# Reading a minibinder's interface with the arginine repressor

The binder covers a two-part surface on the arginine repressor from Oscillospiraceae: a stretch of strands and loops, and a neighbouring helical patch where nonpolar side chains lie beside glutamates. The binder itself has 72 residues in three helices.

Target sequence: MKAKRHAKILELIGQYAVNTQEELLGLLQKEGFEVTQATISRDIKELRLVKSMSSDGTYRYSVPHRGTDNKATDFNYSVIISEALREVDYAMNMVCVTCYKGLAQAACAAFDEMHWNGFVGSLAGEDTFFILMRNEQCAKDLCQELKKYISR

Starting binder: SAAEDYEEALNLFGQFLPDFRAFLRSPAGRGVTEADARRFFDRFIDDNAPDLRRYFEQYLPVVLHAWRRIMQ

Predicted structure:
Amino acid sequence: MKAKRHAKILELIGQYAVNTQEELLGLLQKEGFEVTQATISRDIKELRLVKSMSSDGTYRYSVPHRGTDNKATDFNYSVIISEALREVDYAMNMVCVTCYKGLAQAACAAFDEMHWNGFVGSLAGEDTFFILMRNEQCAKDLCQELKKYISR
Amino acid sequence: SAAEDYEEALNLFGQFLPDFRAFLRSPAGRGVTEADARRFFDRFIDDNAPDLRRYFEQYLPVVLHAWRRIMQ
């Protein structure tokens, strides 16, 4: 029931330029769902839907780029990392991530939520953040993976 | 909790950034200034998560970097 409603919401916002919760409620009612504004508000939070600027210059609810998982997804974090990362290297069990000016805090925040194997901890400055790995092999492997975000 | 709020803001920003970049690359994004980019980000926060505003402050540099790279 909830999963079916969530799937319909995603279909509707992809099909129509939905701007308000009232519009979404009306569309769902036409589809046979008996829901309240409170339920729609919760669904929007759980699906992580946002209103954002469309390429035609209008605000509307946006379909998530890599699916509908309400839990954190690596895609959302990876777009931040891809924007921020400039260079990655490692020494022993430390990975050094050099970012574009002022972006290390955001990049490190995104990295911390990705839960990499062998991760011990991180420390961010303004332009650079360091990642402590369990051992050198973990650092080398992570460095190789992070370098993939640098190609544009 | 604060940890949950931090993660929520991060996830929301991860959804904002691709849409913002696509908008800037489109005809509708022609002529967007730095001030406009700041206002679009501010509006996104107001529309989607005003109670989380303080957690978005660290992402403004990312917004301006993306704007600079596309518009300049």

All structures here are computed, so every effect on binding is a prediction rather than a measurement. Each variant is made from the best design so far and compared with it. Mutations are always in the binder.

## 1. Positions 7, 11 and 15

Problem: In helix 1, Glu7 and Asn11 hydrogen-bond to target Tyr77, with Glu7 near the like-charged target Glu113. Gln15 rests against target Arg48 and Val50. Does mutating glutamate 7 to arginine, asparagine 11 to phenylalanine and glutamine 15 to alanine cost any binding?

Solution: No, predicted binding gains greatly, and all three mutations carry forward. Arg7 forms a salt bridge with target Glu113, Phe11 lies against target Arg48, Pro64 and Arg66, and Ala15 meets the same proline. The ring's packing against these loop residues may help, though no mutation is tested alone here.

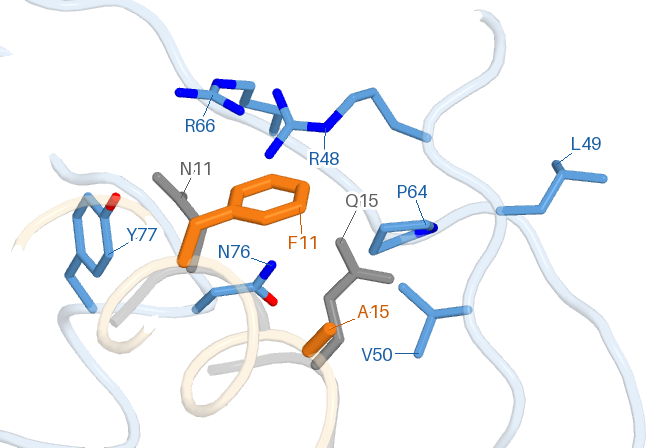
Asparagine 11 to phenylalanine and glutamine 15 to alanine near target Arg48, Pro64 and Arg66, with old side chains gray, new ones orange and target residues blue. Each close-up shows one of several predicted models, with close polar atoms joined by dashes; the description keeps to bonds found in a majority of the models.

## 2. Positions 7, 11 and 43

Problem: Arg7 pairs with target Glu113, Phe11 touches target Arg48, Pro64 and Arg66, and Arg43 in helix 2 meets target Tyr59. What does mutating arginine 7 to tryptophan, phenylalanine 11 to leucine and arginine 43 to leucine do to binding?

Solution: It severely impairs predicted binding, and the variant is dropped. The binder cannot be placed reliably on the target, so no new contacts explain the result. Losing the Phe11 ring is one possible cause.

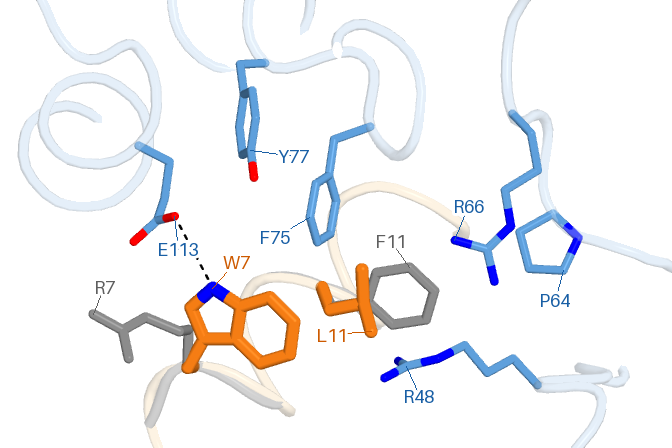
Phenylalanine 11 to leucine and arginine 7 to tryptophan, with target Arg48, Pro64, Arg66 and Glu113.

## 3. Positions 18, 19 and 44

Problem: In helix 1, Pro18 touches target Val79 and Asp19 hydrogen-bonds to target Ser52. Phe44 in helix 2 covers target Lys51 and Ser52. Is binding impaired by mutating proline 18 to isoleucine, aspartate 19 to methionine and phenylalanine 44 to asparagine?

Solution: Yes, modelled binding is impaired, and the mutations are discarded. Ile18 reaches target His65, Phe75, Asn76 and Val79, Met19 trades the hydrogen bond for packing, and Asn44 only grazes target Lys51. Removing a ring from the target strand may outweigh the added contacts.

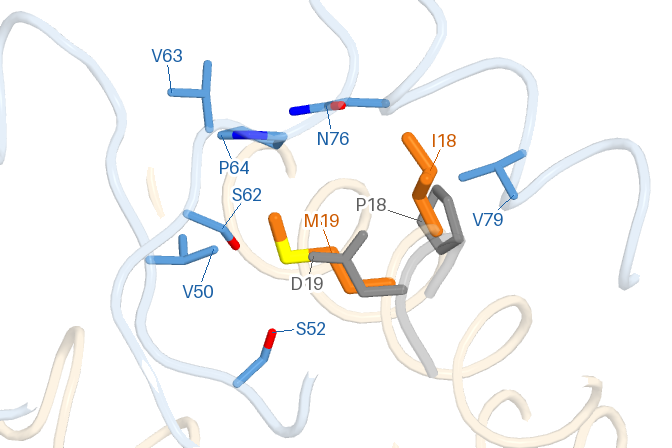
Aspartate 19 to methionine and proline 18 to isoleucine near target Val50, Ser52, Pro64 and Val79.

## 4. Position 43

Problem: Arg43 in helix 2 leans on target Tyr59. Does mutating arginine 43 to isoleucine reduce affinity?

Solution: No, predicted affinity seems steady, and Arg43 stays. Isoleucine touches the same tyrosine, suggesting that this contact uses the side chain's carbon atoms more than its charge.

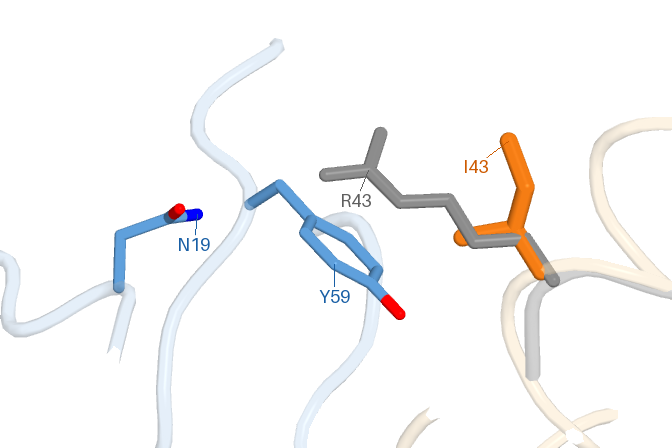
Arginine 43 to isoleucine beside target Asn19 and Tyr59.

## 5. Positions 11, 40 and 59

Problem: Phe11 contacts target Arg48, Pro64 and Arg66, Phe40 in helix 2 touches target Met53, and binder Tyr59 in helix 3 meets target Ala106. What's the verdict on phenylalanine 11 to asparagine, phenylalanine 40 to methionine and tyrosine 59 to phenylalanine?

Solution: Unfavourable, with much weaker predicted binding, so none is kept. Asn11 hydrogen-bonds to target Asn76 but gives up the ring's loop contacts, and binder Glu8 loses its salt bridge to target Arg48. Met40 still meets target Met53, while Phe59 hardly reaches target Ala106. The new hydrogen bonds probably cannot repay the lost packing.

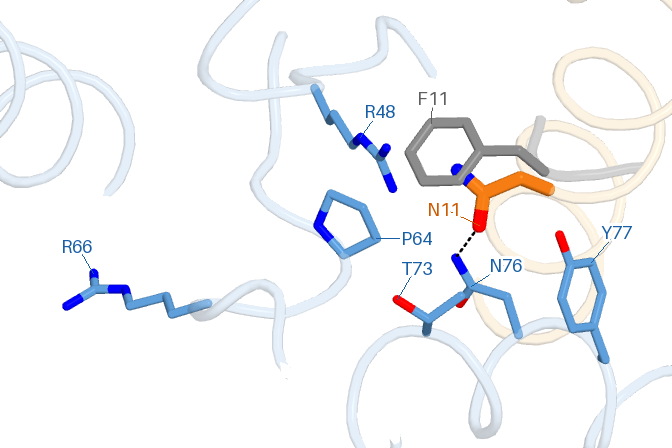
Phenylalanine 11 to asparagine among target Arg48, Pro64, Arg66 and Asn76.

## 6. Positions 11, 17 and 44

Problem: Phe11 lies against the target loops, Leu17 in helix 1 against target Val79 and Ile80, and Phe44 against target Lys51 and Ser52. Does mutating phenylalanine 11 to aspartate, leucine 17 to tyrosine and phenylalanine 44 to aspartate cost any binding?

Solution: Yes, the predicted loss is large, and the variant is set aside. No dependable arrangement of the complex emerges. Replacing two interface rings with carboxylates, which are costly to remove from water, is a plausible cause.

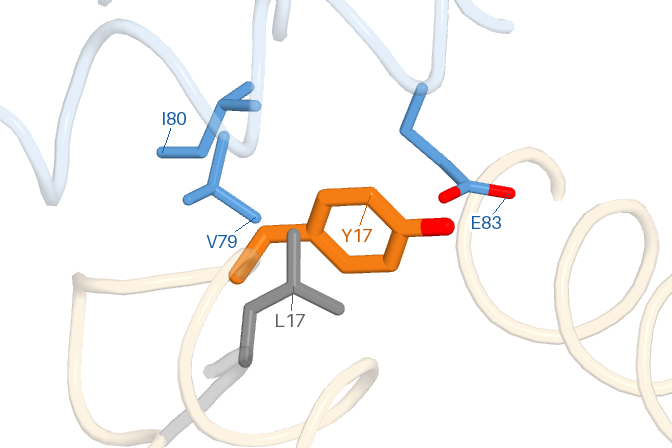
Leucine 17 to tyrosine, overlaid on the earlier design's pose, near target Val79, Ile80 and Glu83.

## 7. Position 18

Problem: Pro18 in helix 1 touches target Val79. What does mutating proline 18 to histidine do to binding?

Solution: It enhances predicted binding, giving a new best design so far. His18 keeps target Val79 and adds target His65 and Phe75, while binder Phe11 shifts from target Arg66 toward Thr73 and Asn76. The histidine ring likely fills space that proline cannot reach, and removing proline may also ease the helix.

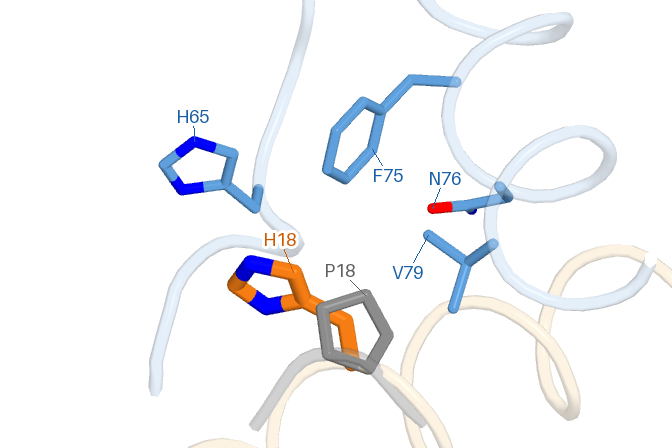
Proline 18 to histidine beside target His65, Phe75 and Val79.

## 8. Position 65

Problem: Binder His65 in helix 3 hydrogen-bonds to target Glu83 and nestles against target Tyr100 and Leu103. Is binding impaired by mutating histidine 65 to lysine?

Solution: Yes, computed binding is badly impaired, so histidine stays. Lys65 forms a salt bridge with target Glu83 and still touches Tyr100, but misses Leu103. Binder Phe11 also loses target Thr73 and Asn76. A flexible, complementary charge apparently cannot replace the ring's fit.

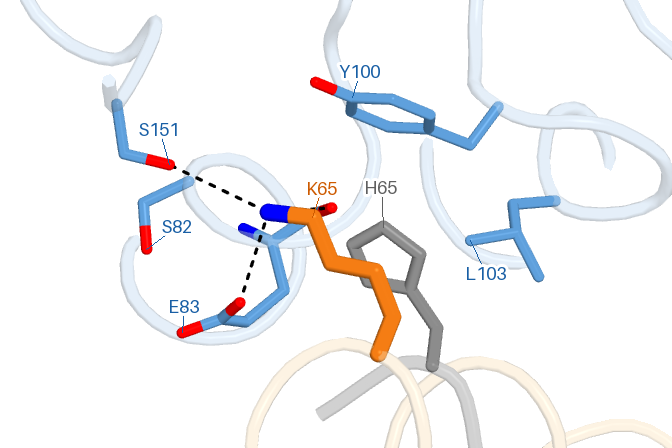
Histidine 65 to lysine near target Glu83, Tyr100 and Leu103.

## 9. Positions 11, 12 and 18

Problem: Along helix 1, Phe11 contacts target Arg48, Thr73 and Asn76, Leu12 brushes target Val50, and His18 meets target His65, Phe75 and Val79. Does mutating phenylalanine 11 to glutamine, leucine 12 to tryptophan and histidine 18 to glutamine reduce affinity?

Solution: Yes, predicted affinity decreases, and the variant is dropped. Gln11 hydrogen-bonds to target Tyr77 but leaves Arg48, Trp12 covers target Val50 and Pro64, and Gln18 loses target His65. Exchanging two rings for flexible amides may cost more than the tryptophan returns.

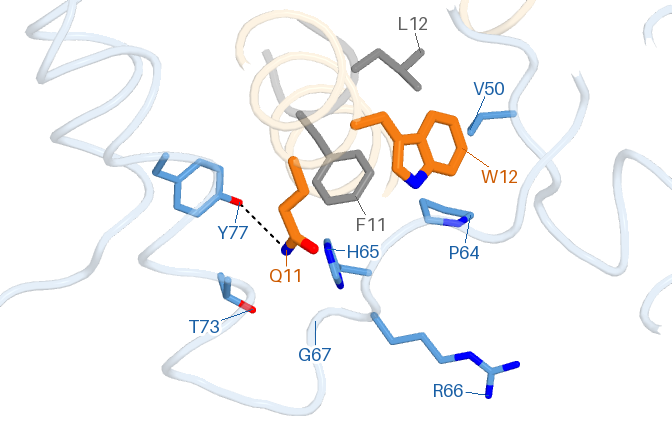
Phenylalanine 11 to glutamine and leucine 12 to tryptophan near target Val50, Pro64, Thr73 and Tyr77.

## 10. Position 6

Problem: Tyr6, early in helix 1, rests on target Ala109. What's the verdict on tyrosine 6 to lysine?

Solution: Neutral. Predicted binding is about the same, and Tyr6 remains. Lys6 finds no lasting partner on the target, which suggests that the tyrosine's contact contributes little.

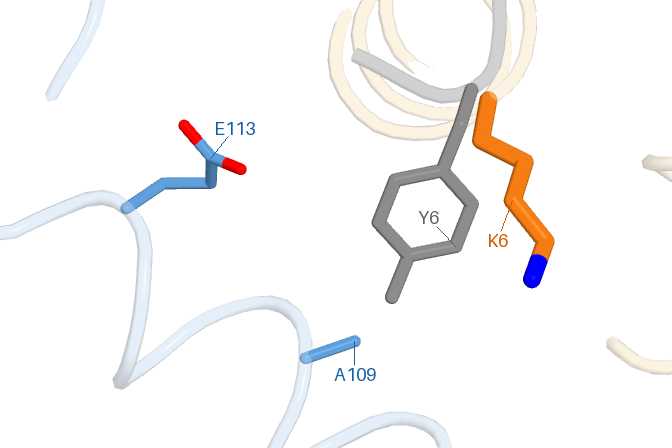
Tyrosine 6 to lysine near target Ala109 and Glu113.

## 11. Position 7

Problem: Arg7 in helix 1 lies against target Glu113. Does mutating arginine 7 to glutamate cost any binding?

Solution: No real cost is predicted; binding holds, though Arg7 is retained. Glu7 touches target Glu113 despite their like charges. Charge here seems to matter little, which points toward positions 11 and 15 as likelier sources of the gain in variant 1.

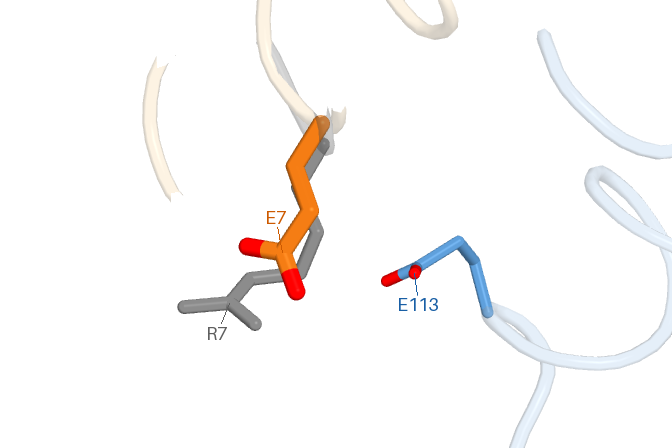
Arginine 7 to glutamate beside target Glu113.

## 12. Position 15

Problem: Ala15 in helix 1 touches target Pro64. What does mutating alanine 15 to isoleucine do to binding?

Solution: It leaves modelled binding essentially unchanged and is not adopted. Ile15 reaches target Val50 as well as Pro64, and binder Glu8 gains a salt bridge to target Arg66. However, binder Leu10 loses target Ile80, and Phe11 loses target Arg48 and Thr73, so gains and losses may cancel.

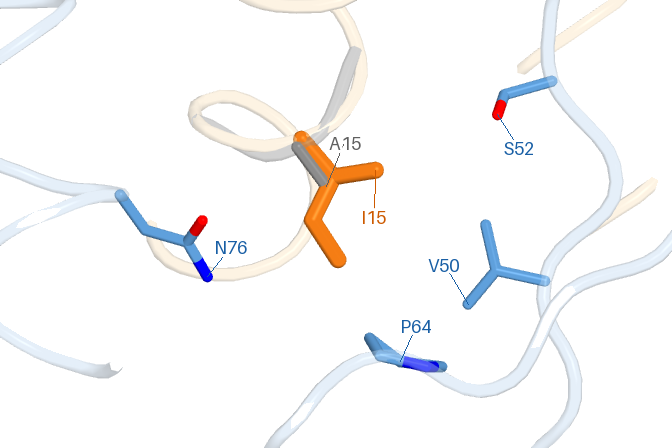
Alanine 15 to isoleucine near target Val50 and Pro64.

## 13. Positions 7, 11 and 48

Problem: Arg7 touches target Glu113, and Phe11 meets target Arg48, Thr73 and Asn76. Binder Asn48 in helix 2 sits against target Val50 and hydrogen-bonds to the backbone of target Lys51. Is binding impaired by mutating arginine 7 to tyrosine, phenylalanine 11 to asparagine and asparagine 48 to arginine?

Solution: Yes, predicted binding is strongly impaired, and nothing carries forward. Tyr7 still touches target Glu113, Asn11 hydrogen-bonds to target Asn76, and the new arginine bonds to the backbone of target Leu49. Binder Glu8, Ala15 and His18 all lose contacts. Poorer packing at positions 11 and 48 may share the blame.

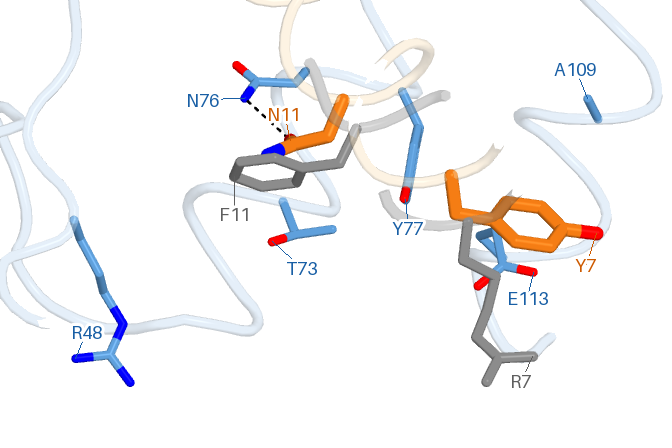
Phenylalanine 11 to asparagine and arginine 7 to tyrosine near target Arg48, Asn76 and Glu113.

## 14. Positions 18, 22 and 47

Problem: In helix 1, His18 contacts target His65, Phe75 and Val79, and Ala22 skims target Ser55. Asp47 in helix 2 touches target Lys51 and hydrogen-bonds to target Tyr59. Does mutating histidine 18 to phenylalanine, alanine 22 to arginine and aspartate 47 to glutamate reduce affinity?

Solution: No, computed affinity seems steady, and the best design so far stands. Phe18 keeps histidine's partners, Arg22 stays marginal, and Glu47 exchanges the hydrogen bond for a salt bridge with target Lys51. Either ring appears to suit position 18.

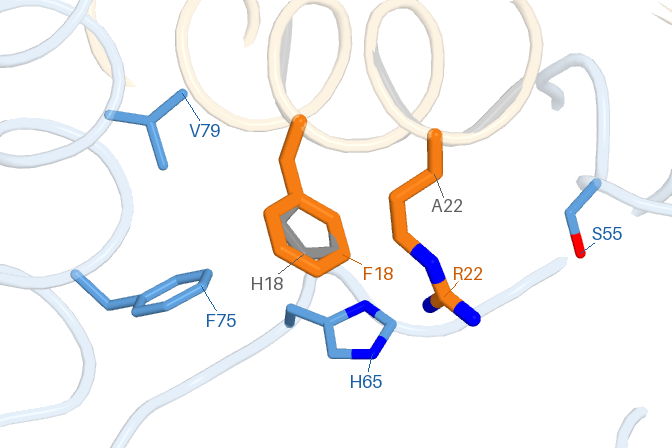
Histidine 18 to phenylalanine and alanine 22 to arginine near target Ser55, His65, Phe75 and Val79.

## 15. Position 65

Problem: Binder His65 hydrogen-bonds to target Glu83 while touching target Tyr100 and Leu103. What's the verdict on histidine 65 to isoleucine?

Solution: Unfavourable, with far weaker predicted binding, so histidine is kept. Ile65 retains only target Tyr100, and binder Phe11 again loses target Thr73 and Asn76. Together with the lysine result, this suggests that the site needs both polar bonding and a flat ring.

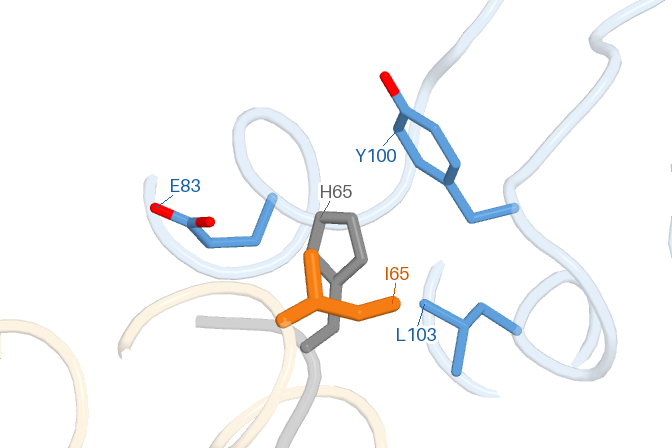
Histidine 65 to isoleucine among target Glu83, Tyr100 and Leu103.

## 16. Positions 11, 43 and 71

Problem: Phe11 contacts target Arg48, Thr73 and Asn76, Arg43 leans on target Tyr59, and Met71 in helix 3 has no consistent target partner. Does mutating phenylalanine 11 to asparagine, arginine 43 to glutamate and methionine 71 to leucine cost any binding?

Solution: Yes, predicted binding falls, and the variant is discarded. Asn11 bonds to target Asn76 and touches Tyr77, Glu43 scarcely reaches target Tyr59, and Leu71 remains uninvolved. Binder Glu8 loses its salt bridge to target Arg48, as with each return to Asn11, so the missing ring is a likely contributor.

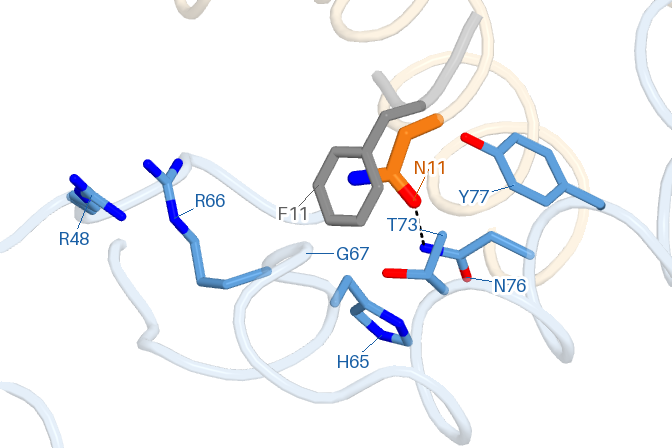
Phenylalanine 11 to asparagine near target Arg48, Thr73, Asn76 and Tyr77.

## 17. Positions 15, 19 and 22

Problem: In helix 1, Ala15 touches target Pro64, Asp19 hydrogen-bonds to target Ser52, and Ala22 skims target Ser55. What does mutating alanine 15 to phenylalanine, aspartate 19 to asparagine and alanine 22 to glutamate do to binding?

Solution: It enhances predicted binding, and all three mutations are kept. Phe15 spans target Val50 and Pro64, Asn19 and Glu22 make only glancing contact, and binder Glu8 and Phe11 pick up target Arg66. The new ring may help, but isoleucine reaches the same partners without benefit, so contacts alone do not explain the gain.

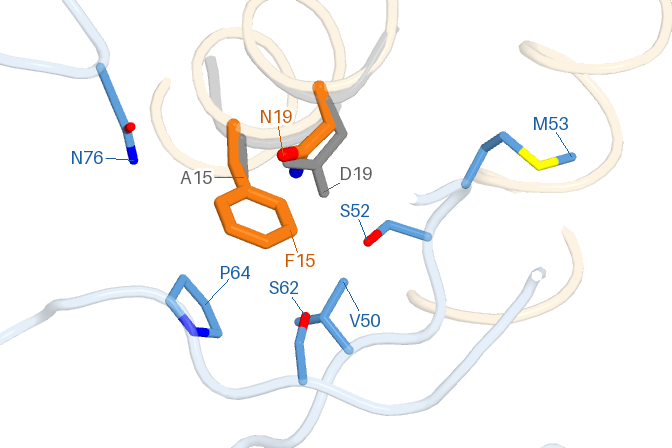
Alanine 15 to phenylalanine and aspartate 19 to asparagine near target Val50, Ser52, Met53 and Pro64.

## What this target wants from a binder

Variant 17 is the best design overall, with far better predicted binding than the start. It carries the new residues Arg7, Phe11, Phe15, His18, Asn19 and Glu22.

Final binder: SAAEDYREALFLFGFFLHNFREFLRSPAGRGVTEADARRFFDRFIDDNAPDLRRYFEQYLPVVLHAWRRIMQ

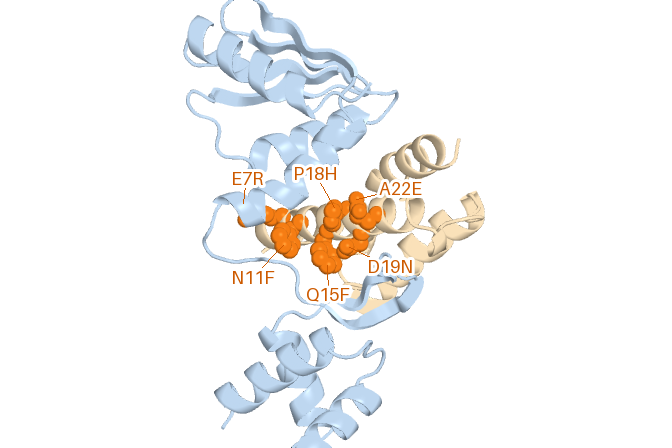
The final complex, with the target pale blue, the binder pale orange and side chains that differ from the start as orange spheres.

The predictions favour rings along binder helix 1: phenylalanine at 11 against target Pro64, Arg66 and Asn76, histidine or perhaps phenylalanine at 18 against target Phe75 and Val79, and possibly phenylalanine at 15 over target Val50 and Pro64. Of these, only His18 shows its benefit in isolation. They also favour keeping binder His65 beside target Glu83, Tyr100 and Leu103 and, less certainly, binder Phe44 and Asn48 along the target strand.

Binder positions 6, 7 and 43 each tolerate the single mutation tried there. The predictions argue against lysine or isoleucine at 65 and, on the evidence of combined mutations, against polar replacements at 11 or 44. On this surface, they favour preserving a well-fitted ring over trading it for a new hydrogen bond or salt bridge.